# Shaping a minibinder for a DUF3304 protein

The target is a DUF3304 domain-containing protein from Pseudomonadaceae.

Target sequence: MTVLPALTQRWKRLSGHQKALVHWLVLGTLVAGYFIWQSSRMPGAGLYGHNHTDRPIFSYFVNDNWGGNGGVTCCWRIEGKVLKVDWILDVTPEQIRQGLEEETLSIEIPNPPRQRTDNTLHVHFLPGNQVRVAWSDKHTSPLKKELSEFYARDQERKSE

Starting binder sequence: SLREEGIARARAVVEAVIAQASPDDDEDTLMLKMMEISAAHQALLEIFLRAGKSEEENRAFEREINDINAEGNDFFEARIAAQ

A model of the two together, with the target as the first chain:
């Protein structure tokens, strides 16, 4: 708390050339800091949803960014150590007759590591209200091999 | 109506982007085309939501937009899978 008055005393002792040098150094430091910060931010990203459930997804969100119900949406700033995933399970006419209703769900999961080239967050919706995520720069999800059983069930449902 | 006009525009965007697609488009290009459709569909949804309709009407419109978006994505996903 006593540092500010001491700095004012030292400032008054500086020559005009020294004051100009200090101003340029402060300005240069602030400009450099701004560029370093801007360069360190991750770029925007797409959301790519993969529905492995027997319910349609009406809509989903990751950190309140709109993901839609399939395909890719863009472009979102998805940052932080935790992702909040909200999704709404819809009903088909058959499911309505069975007494099913729309369900709103929410979960918080760790944000996986992201490389600067990763432009897409793949979001997998699994049976039992489970969500898996992975960063990638590809259309094919990094989780496809791990989730191959669910992909096979998806194809079986489509062929029926 | 605003709903009918929004739906027509949403379908027109899908048709236009599909018409611009080439059999030679690589995966990155096909992904960008899906992103183009989604950006247009999100804009249409935002316009409708600002019109002050009921929550039920807003959700009905959103459902239709999301279904149209999924149709467009199915086309591009099939093209990617064929490669």
């Amino acid at each position: 708390m006593t540092v500010l008055p001491a700095l004012t005393q030292r400032w008054k002792r500086l020559s005009g050339h020294q004051k100009a040098l200090v101003h340029w150094l402060v300005l240069g430091t602030l400009v450099a800091g701004y560029f370093i910060w801007q360069s360190s931010r991750m770029p925007g990203a797409g959301l790519y949803g993969h529905n492995h459930t027997d319910r349609p997804i009406f809509s989903y969100f990751v950190n309140d960014n709109w993901g839609g119900n399939g395909g890719v949406t863009c472009c979102w700033r998805i940052e932080g150590k935790v992702l909040k995933v909200d999704w709404i399970l819809d009903v088909t006419p058959e499911q309505i007759r069975q007494g099913l209703e729309e369900e709103t769900l929410s979960i918080e999961i760790p944000n996986p590591p992201r490389q600067r080239t990763d432009n897409t967050l793949h979001v997998h919706f699994l049976p039992g209200n489970q969500v898996r995520v992975a960063w990638s720069d590809k259309h094919t999800s990094p989780l496809k091999k791990e989730l191959s059983e669910f992909y096979a069930r998806d194809q079986e449902r489509k062929s029926e | 109506s605003l709903r009918e006009e929004g739906i027509a525009r949403a379908r027109a965007v899908v048709e236009a982007v599909i018409a611009q697609a080439s059999p030679d488009d690589d995966e990155d290009t096909l992904m960008l085309k899906m992103m183009e459709i989604s950006a247009a569909h999100q804009a249409l949804l935002e316009i409708f939501l600002r019109a002050g309709k009921s929550e039920e009407e807003n959700r009905a419109f959103e459902r239709e937009i999301n279904d149209i978006n999924a149709e467009g994505n199915d086309f591009f996903e099939a093209r990617i899978a064929a490669q």

All structures and outcomes here are computed predictions, not laboratory measurements.

## Helix 3 and the surface around target F58

What happens when the binder takes N66Q and E77L together? In helix 3, N66 hydrogen-bonds to the backbone of target F58, and E77 to target Y48. The predicted effect is negative, so the starting binder remains the working design. The mutant cannot be placed reliably. Glutamine may overreach, and leucine's side chain cannot hydrogen-bond, so either could be responsible.

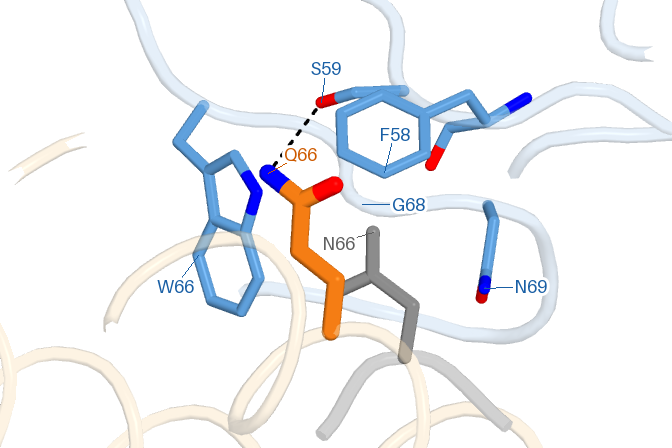
N66Q near target F58 and N69, with the old side chain gray, the new one orange and target residues blue. The close-ups each come from a single predicted structure, whose polar contacts are dashed; a bond that most other predictions lack is treated as absent in the text.

How about R59Q with I80R? Binder R59 lies against target F58 and forms a salt bridge with target E102, while I80 touches target H139. The pair is predicted to weaken binding. Its position on the target is uncertain, but losing either the charge pair or the hydrophobic contact could matter.

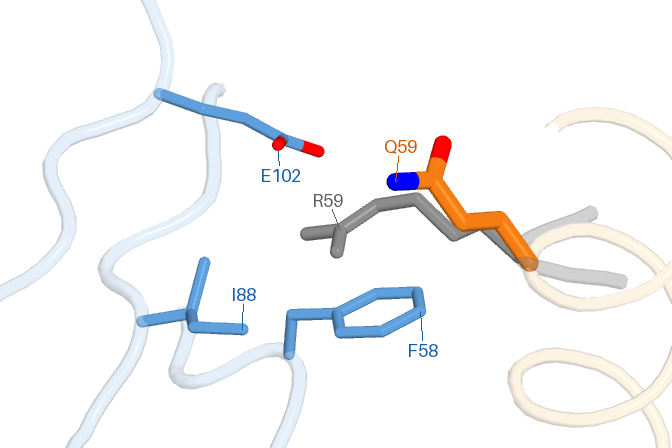
R59Q beside target F58, I88 and E102.

What do L45I and R63A do? Binder L45, in helix 2, touches target W66, and R63 meets target F58 while pairing with the acidic D90 and E102. This is a poorer predicted binder, with no dependable pose. Removing the salt bridges is a plausible cause, though L45I may contribute.

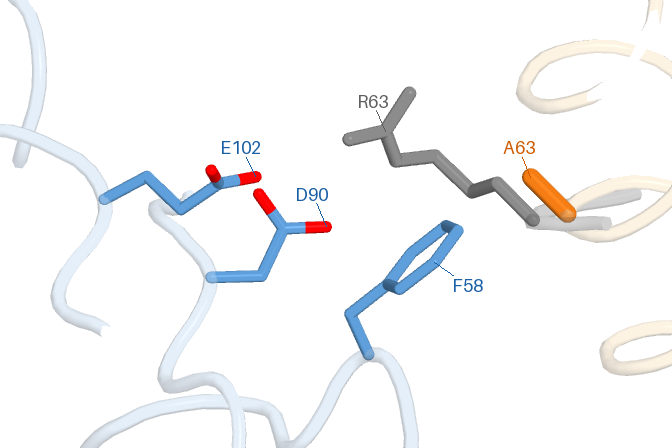
R63A beside target F58, D90 and E102.

Where do two valines, M34V and E62V, lead? Binder M34 rests on target V72, and E62 touches target F58 and hydrogen-bonds to target S59. The mutant is predicted to be neutral and is not kept. Both valines preserve the packing, which suggests that the lost S59 bond is dispensable here.

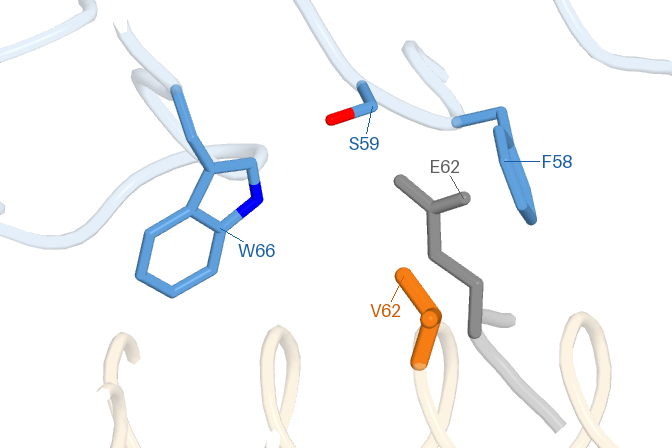
E62V among target F58, S59 and W66.

## Helix 2, from the target's tryptophans to its H139

What does Q42H do alone? Binder Q42 sits against target W66 and W76. The predicted effect is strongly positive, and this becomes the working design. Histidine touches the same tryptophans, while binder S38 gains a hydrogen bond to the backbone of target C74. A flat ring probably fits these aromatic neighbours better than a flexible amide.

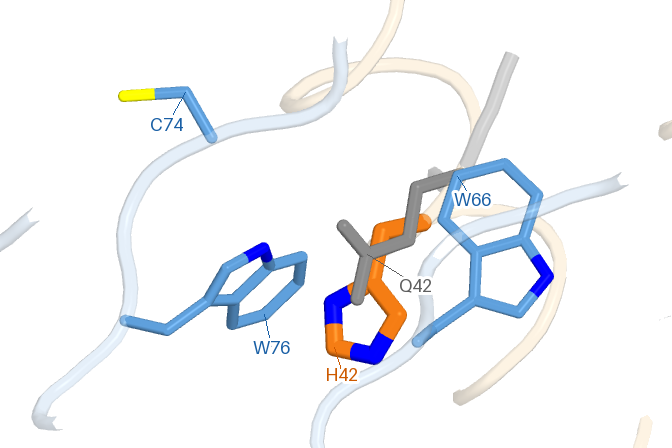
Q42H with target W66, C74 and W76.

How do M31L and L49E fare? Binder M31 touches target V72 and H139, whereas L49 has no consistent partner. The pair is predicted to be deleterious and is dropped. Leucine adds contact with target Y48 and E49 stays unengaged, but binder E27, S38 and E62 lose hydrogen bonds, which may outweigh the extra packing.

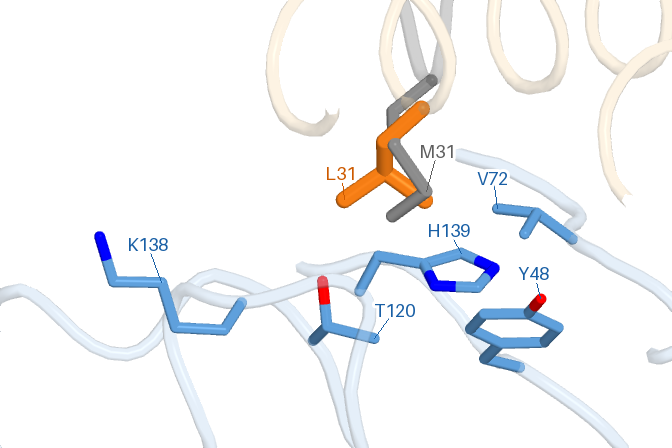
M31L among target Y48, V72 and H139.

What if M34W accompanies H42F? Binder M34 covers target V72, and H42 meets the target's tryptophans. Predicted binding is about the same, so the working design stands. W34 extends to target Y48 and G71 and F42 keeps both tryptophans, although some contacts elsewhere disappear. Another ring thus seems acceptable at 42, unless the changes offset each other.

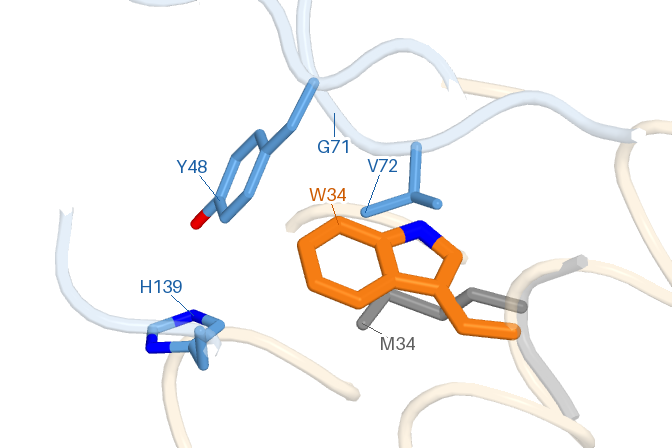
M34W near target Y48, G71 and V72.

And H42E, which replaces the ring against target W66 and W76 with an acid? It is predicted to weaken binding greatly. Glutamate still reaches both, while binder E77 loses its hydrogen bond to target H139. A carboxylate is probably costly beside electron-rich rings, so touching the same residues need not mean suiting them.

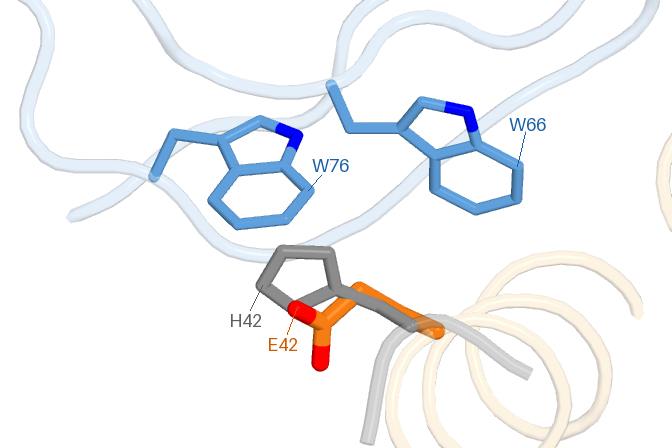
H42E beside target W66 and W76.

What follows from E27L with M31S? Binder E27 hydrogen-bonds to the backbone of target H139, and M31 lies on target V72 and H139. The predicted effect is negative. L27 finds no lasting partner and S31 only grazes the target, so this end of the helix probably loses its grip.

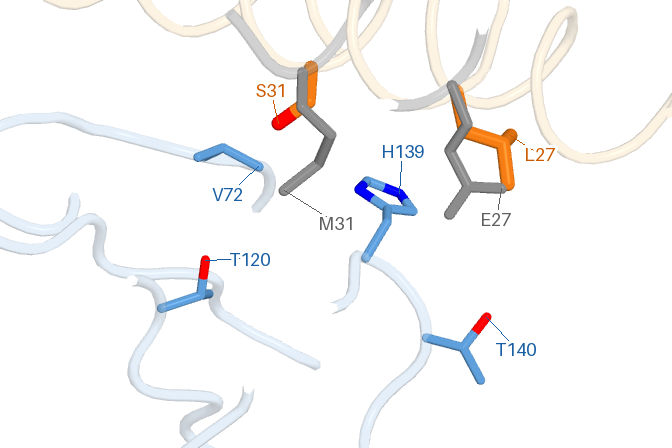
M31S and E27L near target V72, T120 and H139.

How does E27N combine with E62V? These binder glutamates hydrogen-bond to target H139 and S59, respectively. The result is a poorer predicted binder. N27 loses steady contact, and V62 keeps only its packing on target F58. Because E62V appeared in a neutral mutant, suspicion falls on E27N, though it is not isolated.

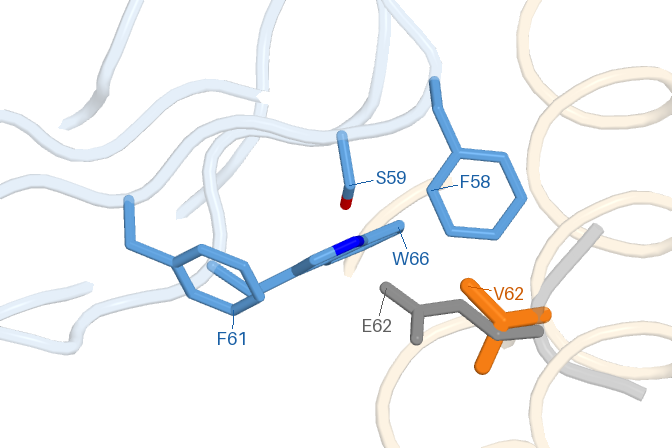
E62V with target F58, S59 and W66.

## Both helices along the target loop from N69 to C74

What comes of N69D and E77D in helix 3? Binder N69 has no stable contact, while E77 hydrogen-bonds to target Y48 and H139. The mutant is predicted to be strongly deleterious. D77 keeps those bonds but no longer packs against H139, and D69 just brushes target G70 and V72. The contacts hardly explain so large a drop, though an acid near backbone carbonyls may be unfavorable.

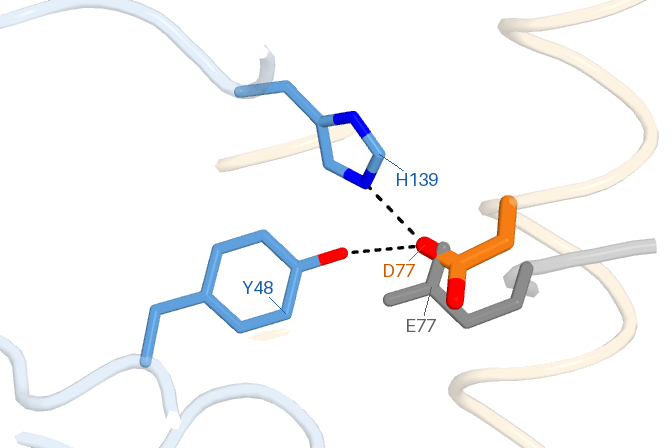
E77D beside target Y48 and H139.

Does M34Q, which puts a polar side chain against target V72, make a difference? It is predicted to be neutral and is left behind. Glutamine still rests on V72, presumably using its methylene groups much as methionine does.

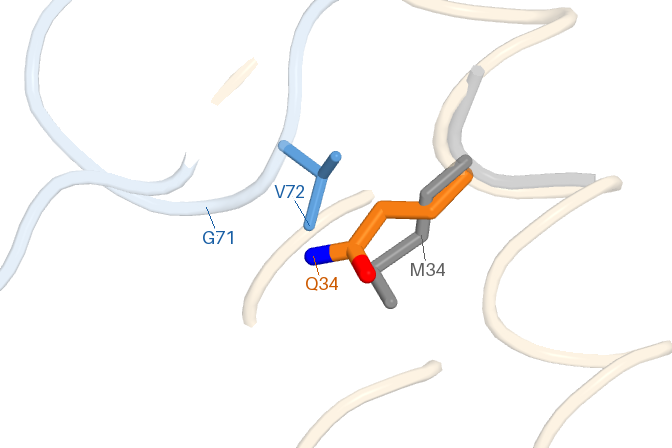
M34Q near target G71 and V72.

What happens when M31L is paired with N69R? Binder M31 touches target V72 and H139, and binder N69 still lacks a partner. The pair is predicted to strengthen binding, and both changes join the working design. L31 trades target H139 for Y48, while R69 hydrogen-bonds to target N69 and the backbone of target G70 and V72. Arginine's reach and multiple donors make it the likelier contributor, but neither change is tested alone.

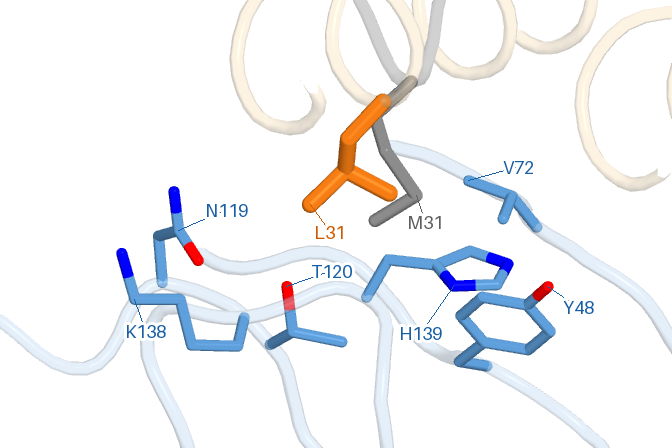
M31L with target Y48, V72 and H139.

How does M34Q behave in this background, where methionine still sits on target V72? Now the predicted effect is negative, and M34 stays. Glutamine keeps V72 and adds a hydrogen bond to target H139, but binder N73 loses its bond to the V72 backbone and binder E77 its packing on H139. The new bond may come at its neighbours' expense.

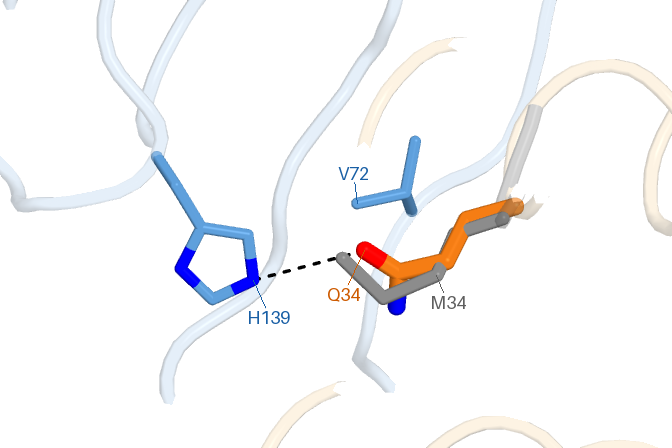
M34Q beside target V72 and H139.

What about two asparagines, H42N and R69N? Binder H42 lies against the target's tryptophans, and R69 bonds to the target loop. This is a far poorer predicted binder. N42 still touches both tryptophans, but binder N69 scarcely reaches target G70. Losing the ring and losing arginine's bonds may both count.

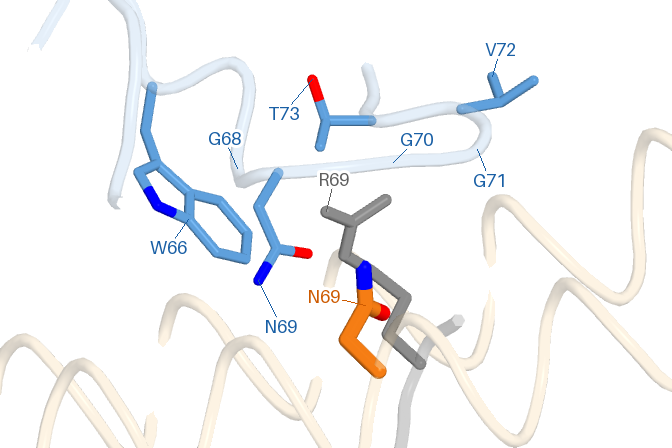
R69N along target N69, G70 and V72.

What is the effect of S38Y with N66K? Binder S38 touches target T73 and bonds to the backbone of target C74, while N66 bonds to that of target F58. The changes are predicted to weaken binding sharply. No trustworthy pose emerges, perhaps because larger side chains crowd places where the helices approach the target backbone.

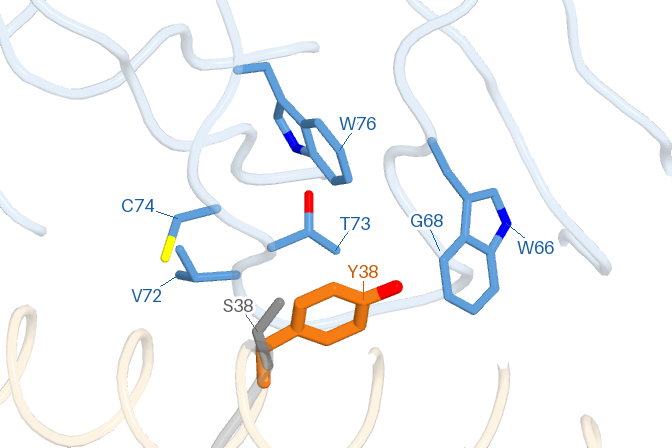
S38Y among target W66, V72, T73 and C74.

How do A39V and R79L fare? Binder A39, in helix 2, only skims target C74, and R79, in helix 3, makes no regular contact. The pair is predicted to be beneficial and is carried forward. V39 settles against C74, binder M34 gains contact with target Y48, and binder N66 bonds to target S59. Valine probably fills a small gap, although L79, still without a partner, could help indirectly.

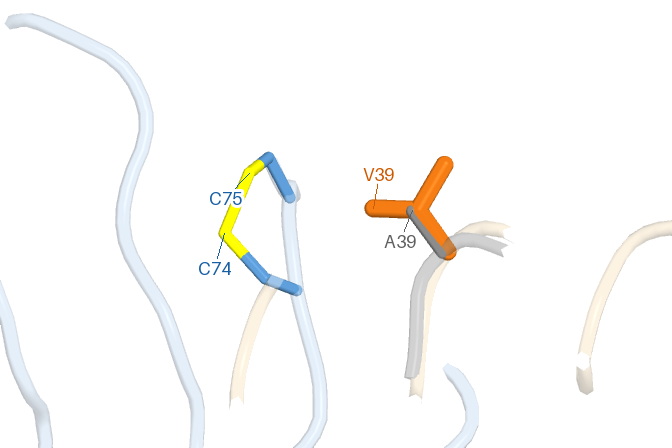
A39V beside target C74 and C75.

## The interface as a whole

The best design carries M31L, A39V, Q42H, N69R and R79L. It is a far better predicted binder than the start, with a confidently modelled interface.

Final binder sequence: SLREEGIARARAVVEAVIAQASPDDDEDTLLLKMMEISVAHHALLEIFLRAGKSEEENRAFEREINDIRAEGNDFFEALIAAQ

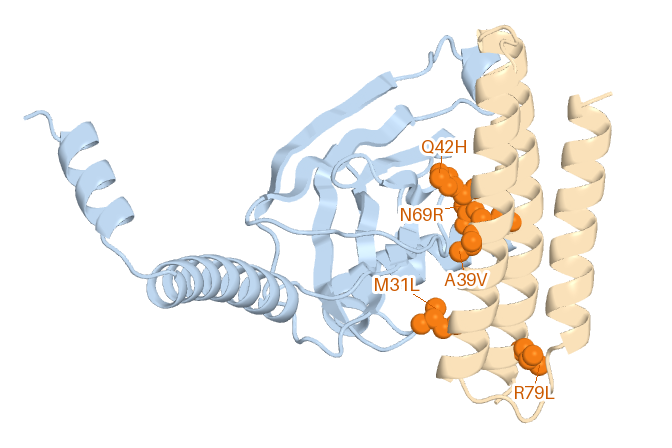
The final complex, with the target pale blue, the binder pale orange and side chains that differ from the start as orange spheres.

On binder helix 2, the predictions most clearly favor a ring at 42, such as histidine, against target W66 and W76. They also favor hydrophobic side chains at 31, 34, 35 and 39 over target Y48, V72 and C74, with a small hydrogen-bonding residue at 38. Position 34 tolerates variety in some backgrounds.

On helix 3, they favor a long hydrogen-bond donor at 69 for the target loop, and keeping arginines at 59 and 63 beside target F58, D90 and E102, along with binder N66 and E77. These preferences rest on paired changes and are less certain.

The predictions argue against an acid at 42 and, more tentatively, against one at 69, bulk at 38 or 66, and replacing binder E27 while it holds target H139.